The binder covered a mostly β-strand surface of a DUF4367 domain-containing protein from Zhenpiania hominis, where tyrosines and aliphatic side chains lay among many acidic ones. It was a 67-residue minibinder, and it met this surface mainly with its own strands and loops.

Target sequence: LIQNVKHFFSENEPVVDENGVQSLVLTDWEDLSDGKEIAGTLYVPSYIPEGYEFQEATFDRIEEASTETSYHFSNGKKDLYVDIEVLLDDMNVYVSGDLFQSPFSEKEMYYAKYDDGSAVTYAEGDHNFSVVGYLSKEEGTRVIEGIVEQK

Starting binder sequence: MRSNLPLRIRIRLSSGGIVDVRVTIRFLGNGEVHFTIAIYKSDYSDDEIDEAIELAREAVDEVAALR

Predicted complex (target, then binder):
């Protein structure tokens, strides 16, 4: 009974740090719509490789500057991050990696290979999408292509 | 513990000018980092932007070395 009362006080509430950055962390996929208050528009990866399971989503808002939504997935050994940044001010995004053409669309993306991991990044207008982890370039591209706006 | 880190960095160019940049860092398991950088749209030349990116990379590498 006491544990049930303590559980009722555990709600998804944004926090604001000393620099005015508003943040929310969600650990249940079913609560994901709560992040819309921070992000404004909710972007969701509709494709994640088999074996990876959702761990958490983090939503950050720097007032009038940008929002960032970060998804964390894990297959028990390897982490996979899907990051969406939306610029709210007049800035350009610069990304690391070698330019390549998506095999699934007209999009041009960047691939960065590291000694331990890799990243695929796609920037379009005010949006920057990144997939960081241990996926092949093709699989990382598929994750990017599957990011959709959720109403 | 979060594995991403949004930072705001002031970059001093060789000209003496200051560029405010925002960097998002994603830490990898071996201390390597993947980062993206946002720079205000302005009259910066390509050389100035390239310099700012290089200096930001150096700052990010220093942060990563402290892990």
């Amino acid at each position: 009974l006491i544990q049930n009362v303590k559980h009722f006080f555990s709600e998804n509430e944004p926090v604001v740090d000393e620099n005015g950055v508003q943040s929310l962390v969600l650990t249940d996929w079913e609560d994901l719509s709560d992040g819309k208050e921070i992000a404004g528009t909710l972007y969701v990866p509709s494709y994640i490789p088999e074996g990876y399971e959702f761990q958490e989503a983090t939503f950050d808002r720097i007032e009038e500057a940008s929002t960032e939504t970060s998804y964390h997935f894990s297959n028990g050994k390897k982490d996979l991050y899907v990051d969406i940044e939306v610029l709210l001010d007049d800035m350009n995004v610069y990304v690391s990696g070698d330019l390549f053409q998506s095999p699934f669309s007209e999009k041009e993306m960047y691939y960065a290979k590291y000694d331990d991991g890799s990243a695929v990044t796609y920037a379009e207008g005010d949006h920057n999408f990144s997939v960081v982890g241990y996926l092949s370039k093709e699989e990382g591209t598929r994750v990017i292509e599957g990011i959709v706006e959720q109403k | 513990m979060r594995s991403n880190l949004p930072l705001r960095i002031r970059i001093r160019l060789s000209s003496g000018g200051i560029v405010d940049v925002r960097v998002t860092i994603r830490f990898l398991g071996n201390g390597e980092v993947h980062f993206t950088i946002a720079i205000y749209k302005s009259d910066y030349s390509d050389d100035e932007i390239d310099e700012a990116i290089e200096l930001a990379r150096e700052a990010v590498d220093e942060v990563a070395a402290l892990r």

All structures were predicted, and every effect on binding was computed from those models rather than measured. Each round mutated the working design, the best binder so far, and was compared with it.

Round 1 put proline in place of Asn30, in a binder loop, and computed binding went down. The asparagine had rested against the target's Asp116, whereas proline made no steady contact. The binder's nearby Glu32 also lost its hydrogen bond to the Asp116 backbone, suggesting that the rigid ring disturbed the loop. Asn30 was retained.

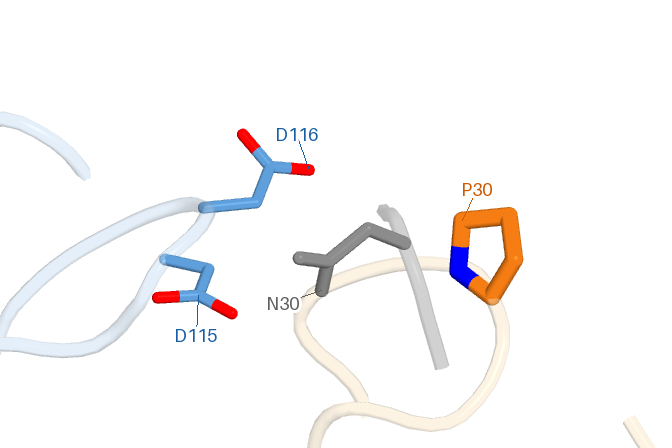
Proline in place of Asn30 near the target's Asp115 and Asp116, with the old side chain gray, the new one orange and target residues blue. The close-ups each come from a single predicted structure, whose polar contacts are dashed; the text follows the consensus of the predictions, so the two can differ.

Round 2 combined valine in place of Arg2, histidine in place of Arg22 and serine in place of Glu32. Computed binding fell, and the set was dropped. The arginines had formed salt bridges with the target's Asp60 and Asp89, respectively, and neither replacement preserved its bridge. Serine still touched the target's Tyr114 but lacked the glutamate's hydrogen bonds to the backbone of Asp115 and Asp116. Any of these losses could have contributed.

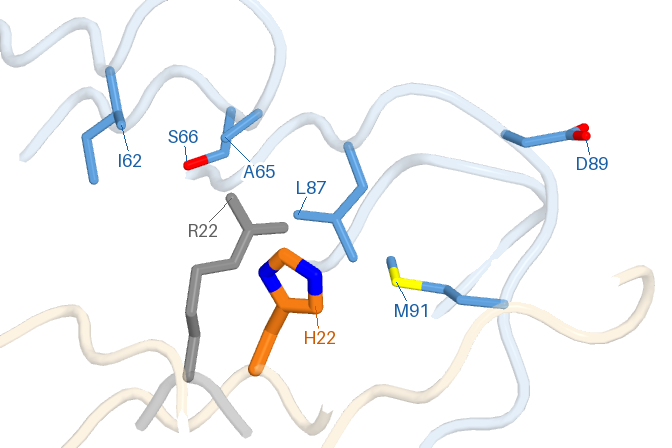
Histidine in place of Arg22, with the target's Ala65, Leu87, Asp89 and Met91.

With threonine in place of Val33, phenylalanine in place of His34 and arginine in place of Lys41, round 3 sent computed binding sharply down. No reliable complex was predicted, so only the old contacts offered clues. Val33 had hardly touched the target, but His34 had hydrogen-bonded to its Tyr114 and Thr121, which a phenylalanine ring cannot do, and Lys41 had paired with its Asp90. The cause could not be isolated, and none was kept.

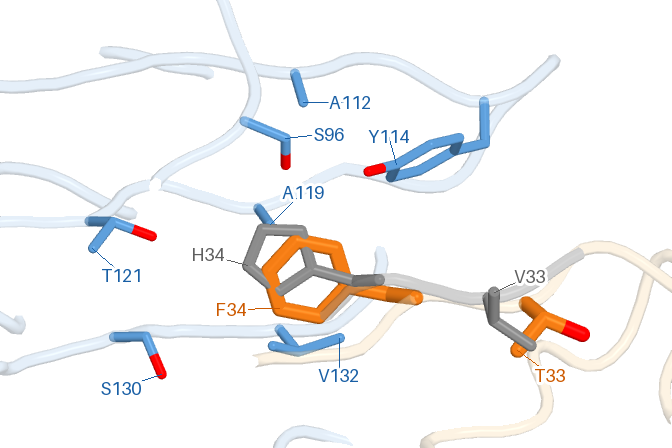
Phenylalanine in place of His34 and threonine in place of Val33, with the target's Tyr114, Ala119 and Thr121.

Round 4 tested alanine in place of Val33 alone, and computed binding went up. Both residues, on the binder's third strand, merely grazed the target's Tyr114, so direct contact did not explain the gain. The smaller side chain may have let the sheet settle differently, since the binder's Thr24 and Thr36 gained hydrogen bonds to the target's Glu85 and Asn128. Ala33 entered the working design.

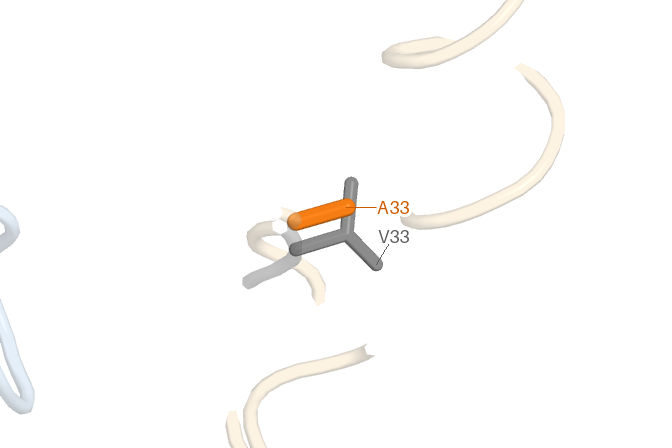
Alanine in place of Val33, with no target residue close enough to be drawn.

Round 5 introduced leucine in place of Asn30, leucine in place of Lys41 and glycine in place of Arg57. Computed binding dropped steeply, leaving no dependable model of the complex. Leucine could not reproduce the salt bridge from Lys41 to the target's Asp90. Asn30 had also lain against the target's Asp116, and glycine might have weakened the binder helix in which Arg57 sat. All three were discarded.

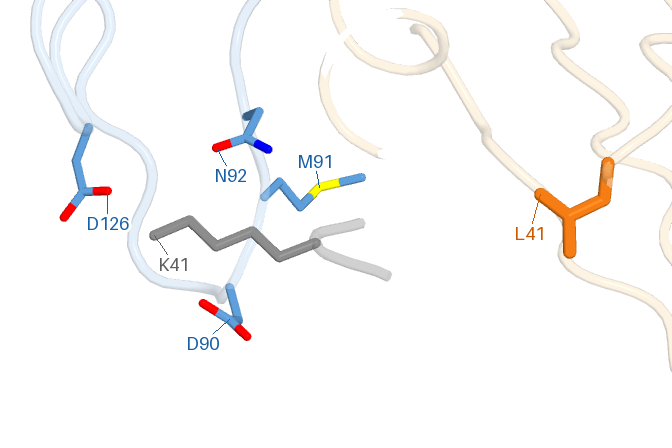
Leucine in place of Lys41, laid onto the earlier design's pose beside the target's Asp90, Met91 and Asn92.

In round 6, arginine in place of Pro6 raised computed binding. Proline, on the binder's first strand, had simply packed against the target's Ile62. Arginine preserved that contact while adding a hydrogen bond to Ser66 and a salt bridge to Glu68. Its long chain and positive tip apparently suited a hydrophobic spot bordered by acids, and it was carried forward.

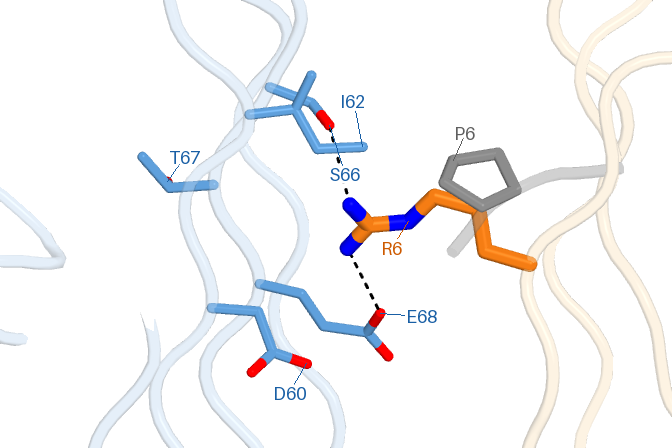
Arginine in place of Pro6, with the target's Ile62, Ser66 and Glu68.

Round 7 brought together proline in place of Asn30, glutamine in place of Glu32 and proline in place of Tyr40. Computed binding stayed about level. Glutamine kept the hydrogen bonds to the target's backbone without setting a negative charge beside its Asp115. Pro30 lost touch with the target's Asp116, and Pro40 met Met91 but not Asp89. Gains and losses may have cancelled, and the working design stood.

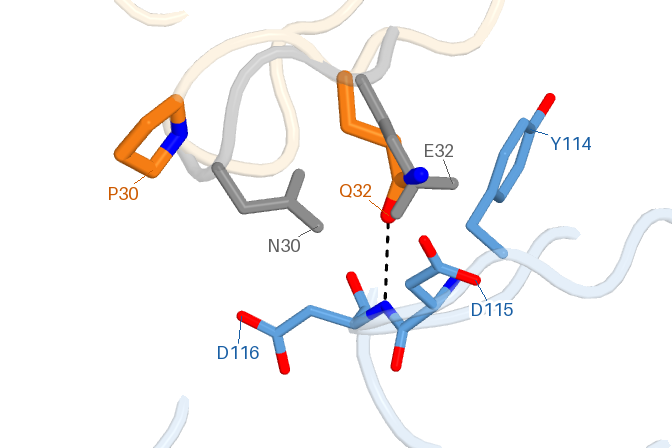
Glutamine in place of Glu32 and proline in place of Asn30, with the target's Tyr114, Asp115 and Asp116.

Serine in place of Asn4, in round 8, left computed binding essentially unchanged. The asparagine had only brushed the target's Glu68 and Ser70, and serine only brushed Glu68, so little seemed to be at stake. The binder's Arg2 switched its salt bridge from the target's Asp60 to Asp116. Serine was not adopted.

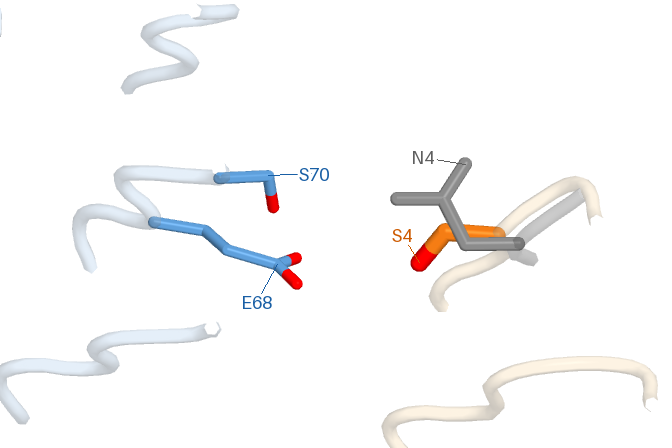
Serine in place of Asn4, with the target's Glu68 and Ser70.

Round 9 paired lysine in place of Arg2 with glutamate in place of Ala33, and computed binding declined. Lysine paired with the target's Glu56, giving up the arginine's contacts with Thr58 and Asp60. Glutamate barely reached the target's Tyr114, but it added bulk where trimming had helped, and negative charge near an acidic surface. Either mutation could have been responsible, and neither was kept.

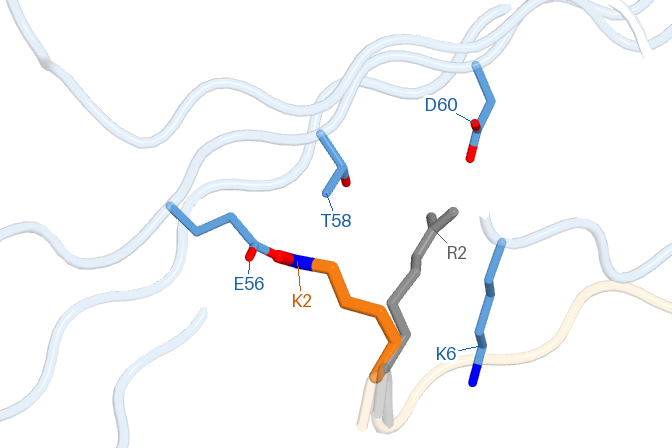
Lysine in place of Arg2, with the target's Glu56, Thr58 and Asp60.

For round 10, tryptophan went in place of both Arg26 and Glu32. Computed binding went far down. Arg26, on the binder's second strand, had packed against the target's Tyr81 and Val132 and formed a salt bridge with Asp83; tryptophan lay against Asp83 with no charge to offer. Trp32 touched the target's Tyr114 but lost the hydrogen bonds to the neighbouring backbone. Aromatic bulk seemed a poor substitute for these polar interactions, and the pair was set aside.

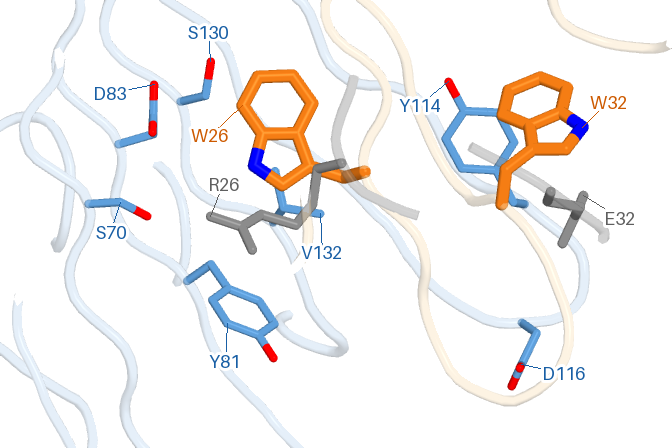
Tryptophan in place of Arg26 and Glu32, with the target's Tyr81, Asp83, Tyr114 and Val132.

Round 11, with phenylalanine in place of Ser3 and arginine in place of Thr36, lowered computed binding. The serine's hydrogen bond to the target's Tyr81 disappeared, and phenylalanine found no stable partner. Arginine exchanged the threonine's contacts with the target's Val95 and Asn128 for salt bridges to Glu68 and Glu85. New charge pairs thus did not guarantee a gain, and the working design was unchanged.

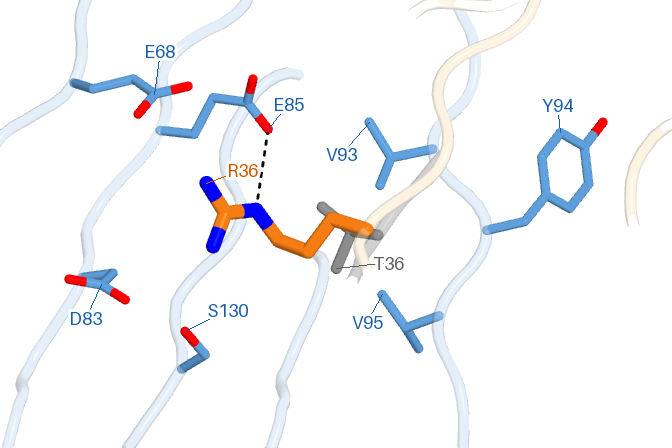
Arginine in place of Thr36, with the target's Glu68, Glu85 and Val95.

Round 12 returned to proline in place of Asn30, now alongside Ala33 and Arg6, and computed binding again went down. Proline scarcely touched the target's Asp116, against which asparagine had packed. The repeat supported a preference for asparagine in this loop, and Asn30 stayed.

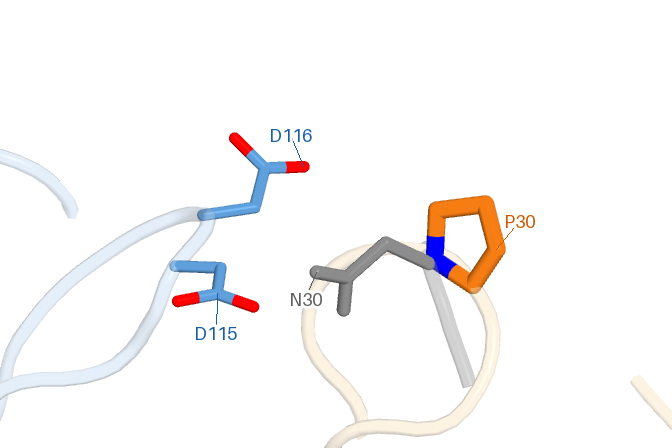
Proline in place of Asn30, beside the target's Asp115 and Asp116.

Round 13 altered the binder's third strand, with glutamate in place of Phe35, isoleucine in place of Thr36 and lysine in place of Ala38. Computed binding rose. Alanine had touched only the target's Met91, whereas lysine also lay along Leu87 and formed a salt bridge with Glu85. Isoleucine packed against the target's Asn128 without the former hydrogen bond, and position 35 remained peripheral. Lysine offered the most visible explanation, although it was never tested alone, and all three joined the working design.

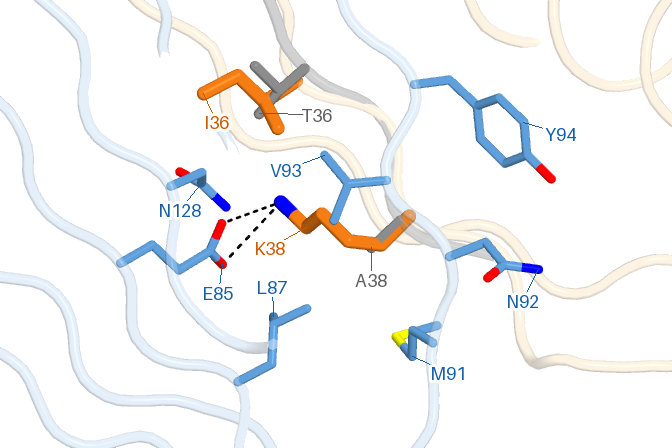
Isoleucine in place of Thr36 and lysine in place of Ala38, with the target's Glu85, Leu87, Met91 and Asn128.

In round 14, phenylalanine in place of Tyr40 made no appreciable difference to computed binding. The ring still lay against the target's Asp89 and Met91, but without the hydroxyl it could not hydrogen-bond to Asp89. That bond appeared dispensable, though Tyr40 remained.

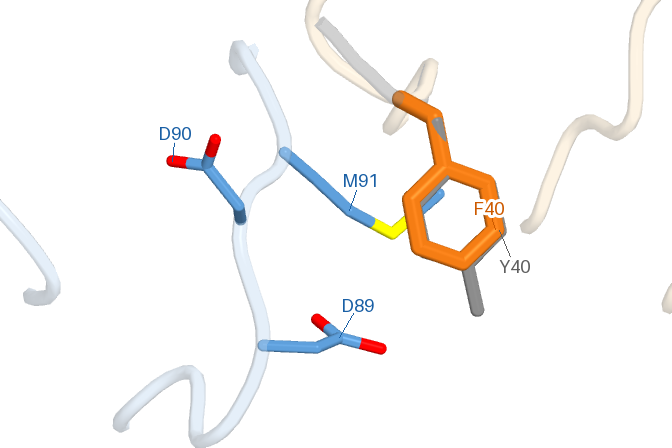
Phenylalanine in place of Tyr40, with the target's Asp89 and Met91.

Round 15 placed histidine in place of Lys41, whereupon computed binding plunged and no credible complex emerged. In the loop following the third strand, lysine had lain along the target's Asp90, Met91 and Asn92, joining Asp90 through both backbone hydrogen bonding and a salt bridge. Histidine, shorter and mostly uncharged, probably could not match this fit. Lys41 was retained, and here its loss alone had sufficed for the kind of collapse seen in rounds 3 and 5.

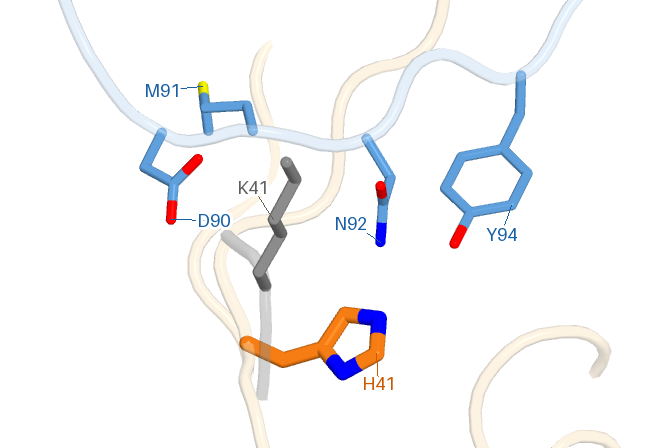
Histidine in place of Lys41, laid onto the earlier design's pose beside the target's Asp90, Met91 and Asn92.

Round 16 used glutamine in place of Glu32 and proline in place of Tyr40, and computed binding went up. Glutamine kept the packing against the target's Tyr114 and Asp115 and the hydrogen bond to the Asp115 backbone, while presumably relieving charge repulsion. Proline held the target's Met91 but released Asp89. Elsewhere, the binder's Glu35 gained a hydrogen bond to the target's Ser96, and Lys38 reached Val93. Both mutations were kept. Their level result in round 7 may have reflected the accompanying Pro30, although the background also differed.

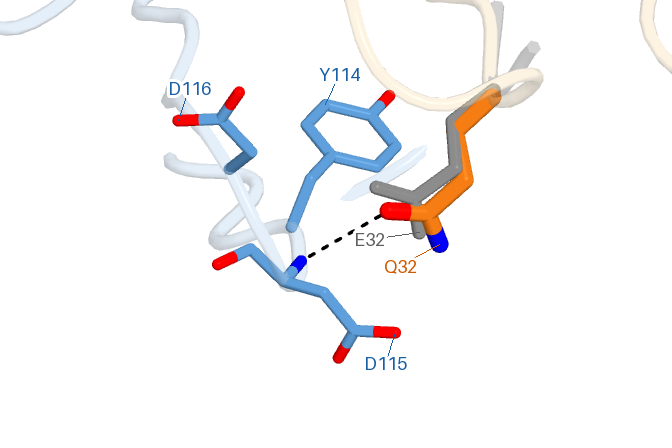
Glutamine in place of Glu32, with the target's Tyr114, Asp115 and Asp116.

This design was the best overall, with a confidently modelled interface and computed binding far above that of the start. It carried Arg6, Gln32, Ala33, Glu35, Ile36, Lys38 and Pro40.

Final binder sequence: MRSNLRLRIRIRLSSGGIVDVRVTIRFLGNGQAHEIIKIPKSDYSDDEIDEAIELAREAVDEVAALR

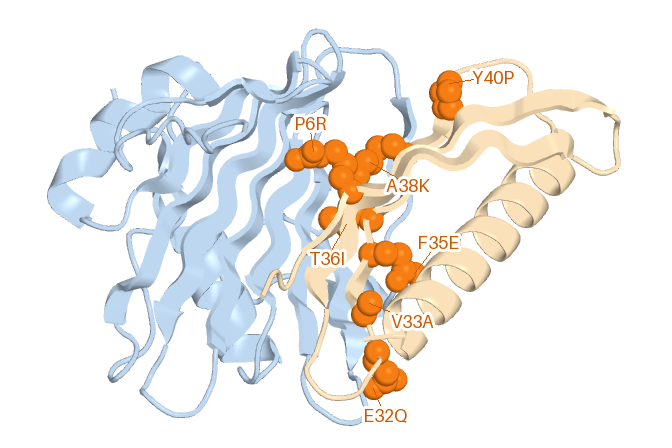
The final complex, with the target pale blue, the binder pale orange and side chains that differ from the start as orange spheres.

Taken together, the predictions favored a binder that paired its backbone at positions 37, 39 and 41 with the target's Tyr94, Asn92 and Asp90, and covered Tyr94 with isoleucines at 39, 49 and 53. Long, positive side chains met the target's acids: Arg6 at Asp60 and Glu68, Arg22 at Asp89, Arg26 at Asp83, Lys38 at Glu85 and, most clearly, Lys41 at Asp90. Around the target's Tyr114 to Asp116, the favored arrangement was Asn30, a neutral hydrogen-bonding residue at 32, a small one at 33 and a polar ring at 34. Positions 4 and 40 tolerated the changes tried. The models argued against replacing Lys41 or putting proline at 30 and, less certainly because the mutations came in groups, against trading the polar contacts at 3, 26, 32 and 34 for hydrophobic rings.